# Minibinder variants against RNA polymerase subunit Rpo5

The target was Rpo5, a subunit of DNA-directed RNA polymerase from the DPANN group of archaea.

Target sequence, which may cover a single domain: MEVLIKLLEHDLIPKHEILTPEGAEAVLKKYGVTRELMPQIKEKDPAIEEMKAKPGDIIKITRNNPVTGKSYYYRVVIEG

Starting minibinder, 76 residues: SERAVKEFIYAERMALDAGLALNEKKAEKYLRQMARAGKKMSRNDLRELIKALKKILKFLDSNGEEVKKALEKLLQ

Structure prediction before any mutation:
Amino acid sequence: MEVLIKLLEHDLIPKHEILTPEGAEAVLKKYGVTRELMPQIKEKDPAIEEMKAKPGDIIKITRNNPVTGKSYYYRVVIEG
Amino acid sequence: SERAVKEFIYAERMALDAGLALNEKKAEKYLRQMARAGKKMSRNDLRELIKALKKILKFLDSNGEEVKKALEKLLQ
Repeated sequence: MEVLIKLLEHDLIPKHEILTPEGAEAVLKKYGVTRELMPQIKEKDPAIEEMKAKPGDIIKITRNNPVTGKSYYYRVVIEG
Repeated sequence: SERAVKEFIYAERMALDAGLALNEKKAEKYLRQMARAGKKMSRNDLRELIKALKKILKFLDSNGEEVKKALEKLLQ
């Protein structure tokens, strides 16, 4: 049981990273969207609070599901 | 049992991914599957898994609150 719980923690923690301005522009261009069209996350959200992201930043969320593989999700930081 | 634990973890992984994709219908589907698997687990195993999941769920964004609430109901 303990081994499975540790695997759960390792496998399930989504990686959050703040994109560089260049990386953010590349994502917006790749998906053909503006920041206003992206799903939002508040700057004080517990998921990113320690990262000290600022409104307007784009957060890249990387998730590795052993069944479905690696997936990427994006959020734009808003005030709050 | 070990099988029920594996079913629980599978469904949780799928629910988490659906939540991150903002797909509420798919998230709800896998949350129900997770709850069914949880009912097959011993109370001690379930408690330990939920304890570990709560540590991980704090990394969900504001759209993951539905998953967190569903897990809390499972412990009732």

The site on Rpo5 took in a largely hydrophobic N-terminal stretch from M1 to P14, a strand surface bearing I61, R63, N65, Y73 and R75, and loops around D45 and P66. All structures and all shifts in binding described here were predicted by computation, and none was checked by experiment. Each candidate was built on the running best, initially the starting design, and compared with it.

## Binder helices 1 and 3 and the target's strands

In the modelling, D17W + L60N appeared to compromise binding. The pair put a bulky aromatic in place of an acid on binder helix 1 and an amide in place of a leucine on helix 3. Neither this candidate nor the starting design could be placed reliably on the target, so contacts offered no explanation.

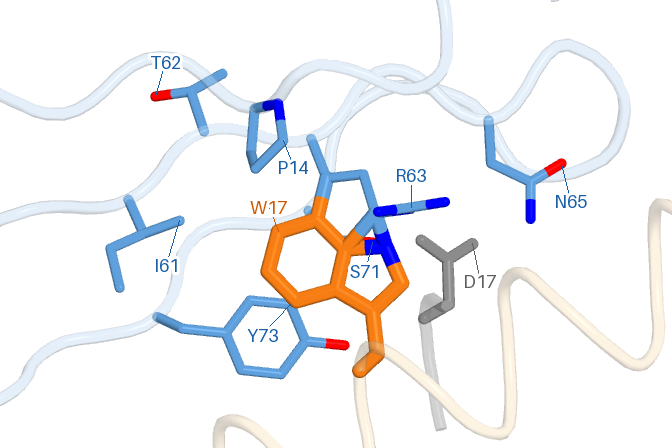
Binder D17W near target I61, R63, N65 and Y73, with the old side chain in gray, the new one in orange and target residues in blue. These views use one predicted model apiece and draw its polar contacts as dashes; a bond that most other predictions lack is treated as absent in the text.

The complex with the binder bearing F59L was predicted to be looser than with the running best. The change traded an aromatic ring on helix 3 for a smaller aliphatic group. The binding geometry remained uncertain, leaving the cause open, and the starting design was retained.

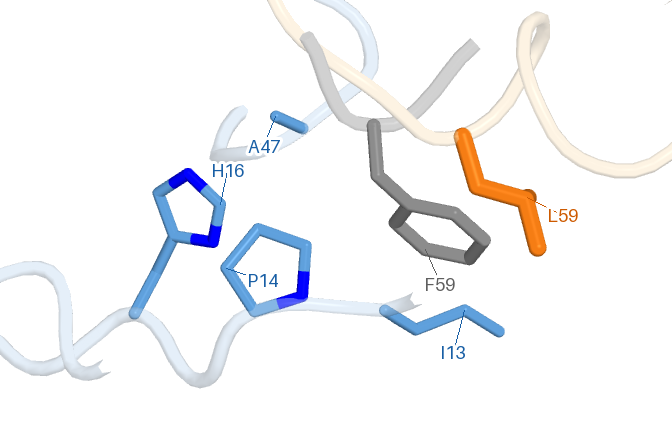
Binder F59L with target I13, P14, H16 and A47.

Against the target, R13N + L60Y made for a far better predicted binder, and both changes were carried forward. A well-defined complex now emerged. Binder N13 lay against target L12 and P66 and hydrogen-bonded to target R63. Binder Y60 rested on target P14 and R63, with hydrogen bonds to that arginine and to the backbone of target L12.

Removing a positive charge near target R63 may have relieved repulsion, while tyrosine offered a hydroxyl that leucine lacked. Neither change was tried alone, so the credit belonged to the pair.

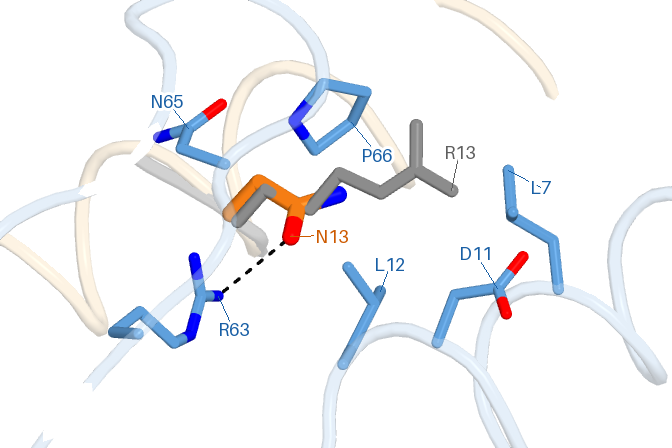
Binder R13N with target L12, R63, N65 and P66.

By the calculations, A21Y appeared to compromise binding severely. Binder A21, on helix 1, had sat against target Y73, and with tyrosine there the binder no longer had a reliable placement. A space suited to a methyl group probably could not hold a whole ring.

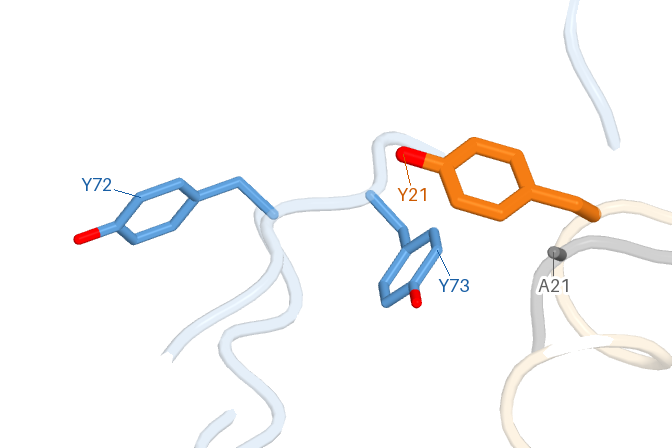
Binder A21Y beside target Y72 and Y73.

With D17L, the complex was expected to be much looser than with the running best. Binder D17 had nestled against target R63 and N65, forming a salt bridge with the former and a hydrogen bond with the latter. Leucine could supply neither bond, which plausibly explained why no dependable complex was modelled.

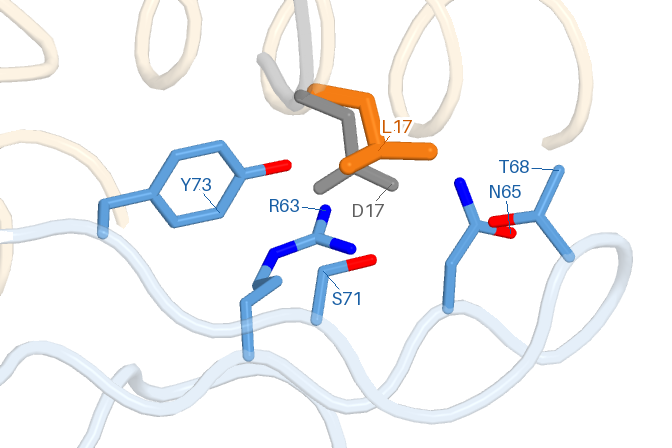
Binder D17L, laid onto the earlier design's pose, with target R63, N65, T68 and Y73.

## The target's N-terminal helix

E12V made for a far better binder in the predictions and joined the running best. On helix 1, binder E12 had only grazed target L8, whereas valine settled against target L12. Binder Y60 also gained contact with that leucine. Binder D17 lost its close packing on target R63 and N65 but kept its polar bonds, and binder L53 eased away from target L8. The likely benefit was a nonpolar group replacing a charge beside the target's leucines.

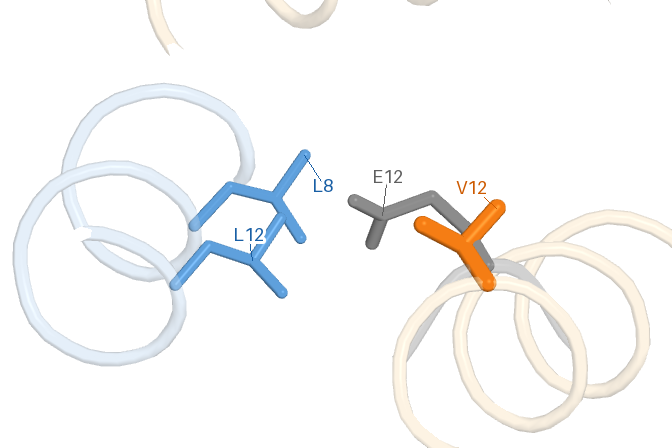
Binder E12V with target L8 and L12.

In the modelling, L49F appeared to be neutral, and it was not kept. Binder L49, on helix 3, had touched target M1 and L4, and the larger ring reached I5 and L8 too. Neighbouring contacts shifted both ways: binder L53 gained packing on target L8 while binder I56 lost it, and binder A52 moved from target I5 to E9. These gains and losses may have cancelled.

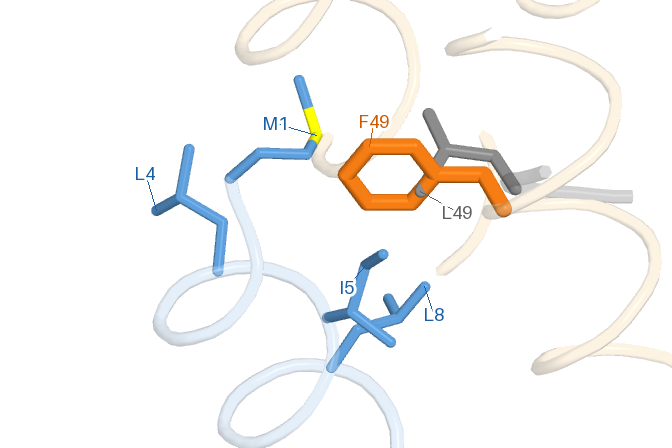
Binder L49F with target M1, L4, I5 and L8.

## The target's loops at D45 and V67

The complex bearing D61G was predicted to be much tighter, and this candidate became the running best. Binder D61, in the loop after helix 3, had formed a salt bridge with target R75. Glycine gave that up and only brushed target D45, P46 and A47. Its neighbours engaged instead: binder S62 made backbone and side-chain hydrogen bonds with target D45, and binder N63 bonded to target R75, although binder F59 left target P14.

Glycine's flexibility may have let the start of helix 4 settle onto the target, and removing an acid near target D45 may also have helped.

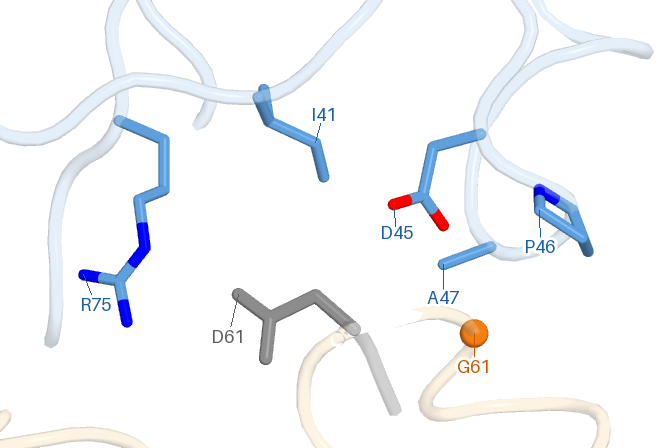
Binder D61G with target D45, P46, A47 and R75.

Against the target, Y10M made for an essentially unchanged binder by prediction, so tyrosine stayed. On helix 1, binder Y10 had leaned on target V67, which methionine scarcely reached. Added packing of binder D17 on target R63 and binder F59 on target P14 may have made up the difference, or the V67 contact may have mattered little.

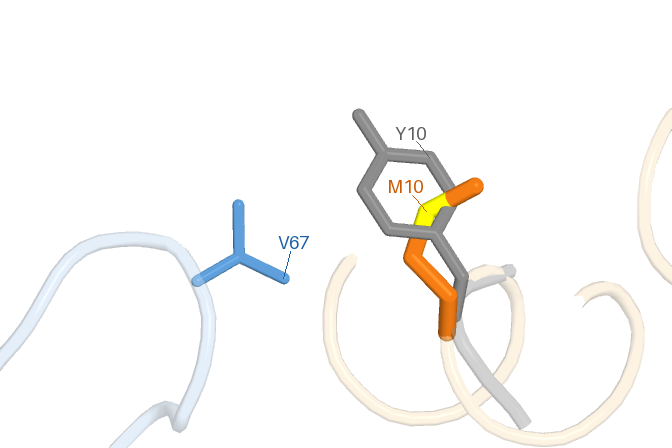
Binder Y10M beside target V67.

## Binder helices 3 and 4

As computed, L53G appeared to compromise binding. Binder L53 had made only glancing contact with target L8 and L12, and glycine kept a trace of the former. Elsewhere, binder V12, E48 and A52 lost their packing on target L12, M1 and I5, respectively, despite new contacts along helix 1. Since glycine favors helices poorly and leaves a gap, the leucine may have mattered mainly in supporting helix 3.

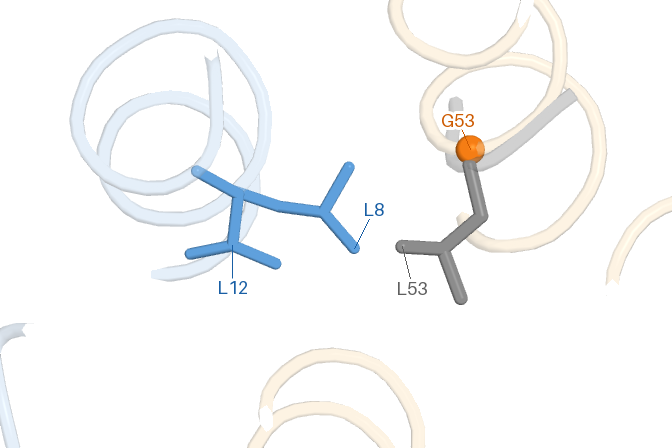
Binder L53G with target L8 and L12.

The complex with E7Q + N63L was modelled as far looser than with the running best. Binder position 7, on helix 1, had no lasting contact with the target in either form. Leucine at binder position 63 gave up the hydrogen bond to target R75. The backbone bond between binder S62 and target D45 also went, as did packing by binder V12 and A21. Disruption at helix 4 seemed the likelier cause, although the two changes were not separated.

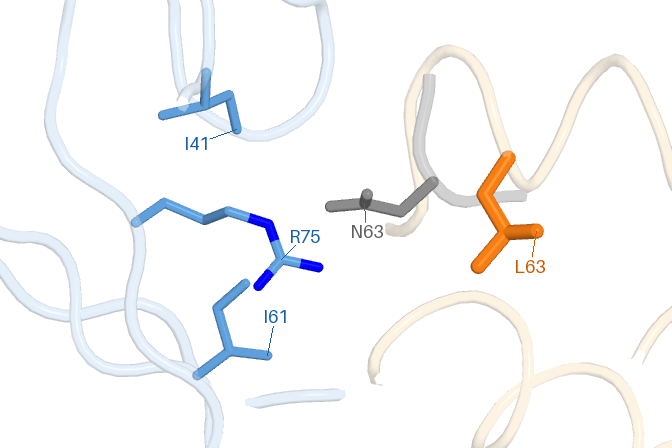
Binder N63L with target I41, I61 and R75.

L49V made for a worse predicted binder. In the running best, binder L49 now lay against target M1 alone, and valine kept that contact. The differences were elsewhere: binder V5 and K6 moved onto the target's N-terminus, while binder I9, V12 and A52 parted from target L4, L12 and I5, respectively. A shorter, beta-branched residue may have altered how the binder's helices sat on the target.

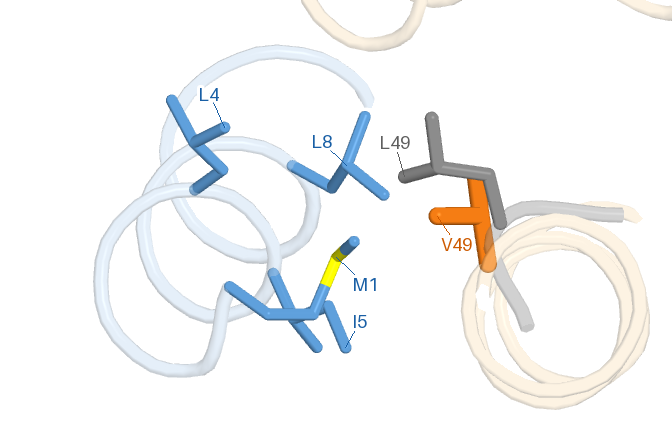
Binder L49V with target M1, L4, I5 and L8.

## Around target R63 and P14

In the predictions, L16R + D17E appeared to compromise binding heavily, and the binder could no longer be positioned with confidence. Binder L16 had lightly touched target L12, while binder D17 had bonded to target R63 and N65. Arginine may have brought an unwelcome positive charge near target R63, and glutamate, though still acidic, may have been too long for the original bonds. Either change could have been responsible.

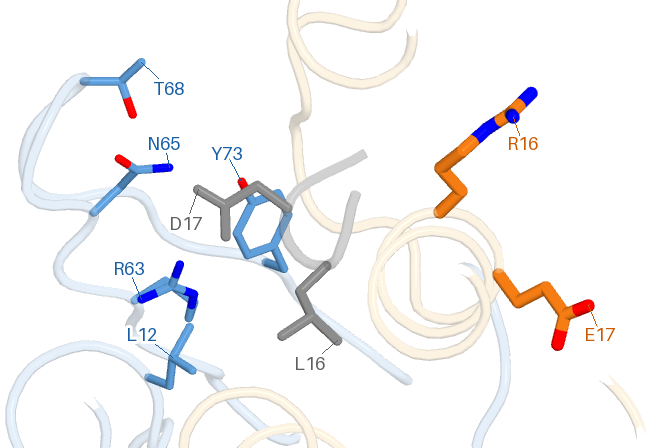
Binder L16R + D17E, laid onto the earlier design's pose, with target L12, R63, N65 and Y73.

The complex bearing F59Y was expected to be about as tight as the running best, which stayed in place. Binder F59 had rested on target I13, and tyrosine kept that contact while extending to target P14. The ring was preserved and the hydroxyl found no hydrogen-bond partner on the target, consistent with the even result.

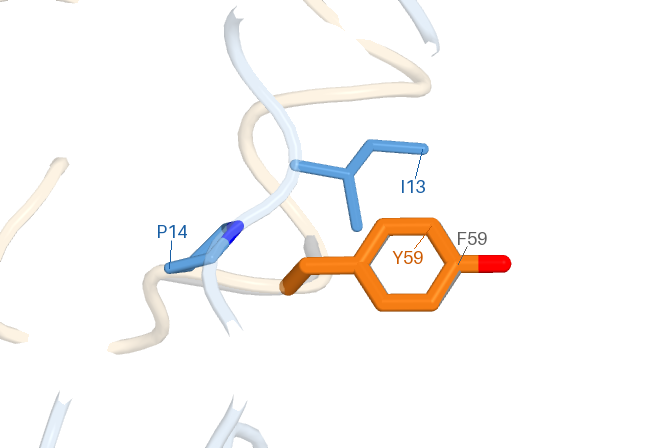
Binder F59Y with target I13 and P14.

Against the target, L20M made for a binder of much the same computed strength and was not adopted. Like leucine, methionine at this helix 1 position covered target I61 and Y73 and kept the backbone hydrogen bond to target R75. It lost contact with target R63, which binder L16 picked up, amid shifts at binder N13 and M14. A similarly sized hydrophobic side chain apparently served about equally well.

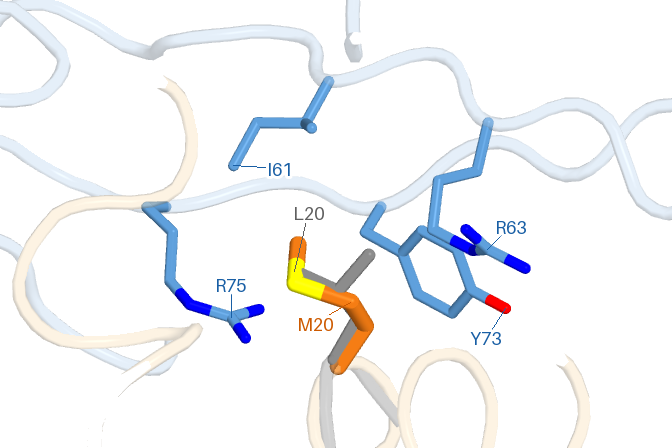
Binder L20M with target I61, R63, Y73 and R75.

## The edge at target M1 and I5

By the calculations, L49R appeared to weaken binding. Arginine lost leucine's hold on target M1 and only skimmed target I5. Binder D45 and E48 also came away from target M1, and binder I9 from target L4. Taken with the phenylalanine and valine candidates, this suggested that the position needed a nonpolar side chain of leucine's size or somewhat larger.

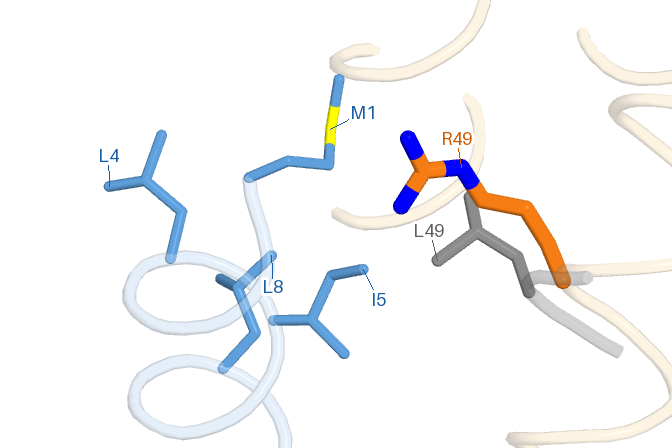
Binder L49R with target M1, L4, I5 and L8.

With E48V, the predicted complex was likely no different in strength from the running best, and glutamate was retained. Binder E48, on helix 3, had lain across target M1 and I5, while valine reached only M1. The acid had formed no salt bridge with the target, which may explain why its charge was dispensable.

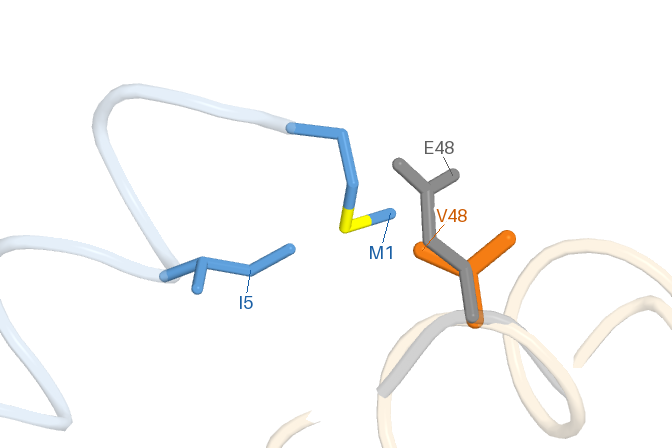
Binder E48V with target M1 and I5.

## The whole interface

The best design overall carried E12V + R13N + L60Y + D61G. It was predicted to bind far better than the starting design, with a confidently modelled interface.

Its sequence: SERAVKEFIYAVNMALDAGLALNEKKAEKYLRQMARAGKKMSRNDLRELIKALKKILKFYGSNGEEVKKALEKLLQ

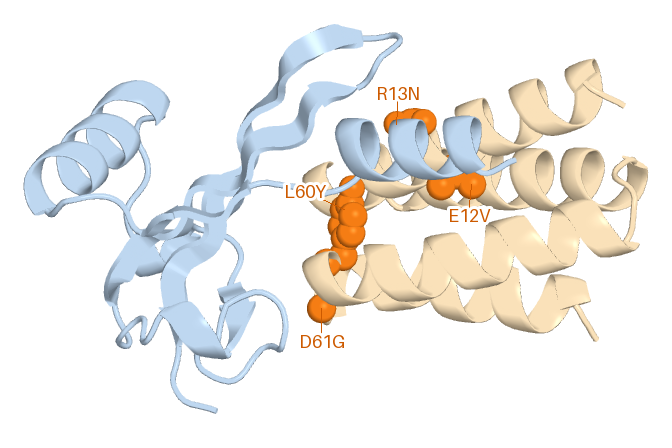
The whole final complex, with the target in pale blue, the binder in pale orange and side chains that differ from the start as orange spheres.

The predictions favored a binder that met target R63 with well-fitted polar groups: asparagine at binder position 13 and tyrosine at 60, which were assessed together, and aspartate at 17. Beside these, they favored a small residue at binder position 21 and leucine or methionine at 20, against target Y73. The target's N-terminal stretch was best matched by nonpolar binder residues, with valine at 12, leucine or phenylalanine at 49, a supporting leucine at 53 and an aromatic ring at 59. Glycine was preferred at binder position 61, followed by S62 and N63 to hydrogen-bond with target D45 and R75.

Binder positions 10 and 48 tolerated the changes tried. The predictions argued against glutamate at 12, leucine at 17, a bulky ring at 21, valine or arginine at 49 and glycine at 53. They also disfavored L16R + D17E and E7Q + N63L, both of which disturbed the hydrogen bonding to the target's strands.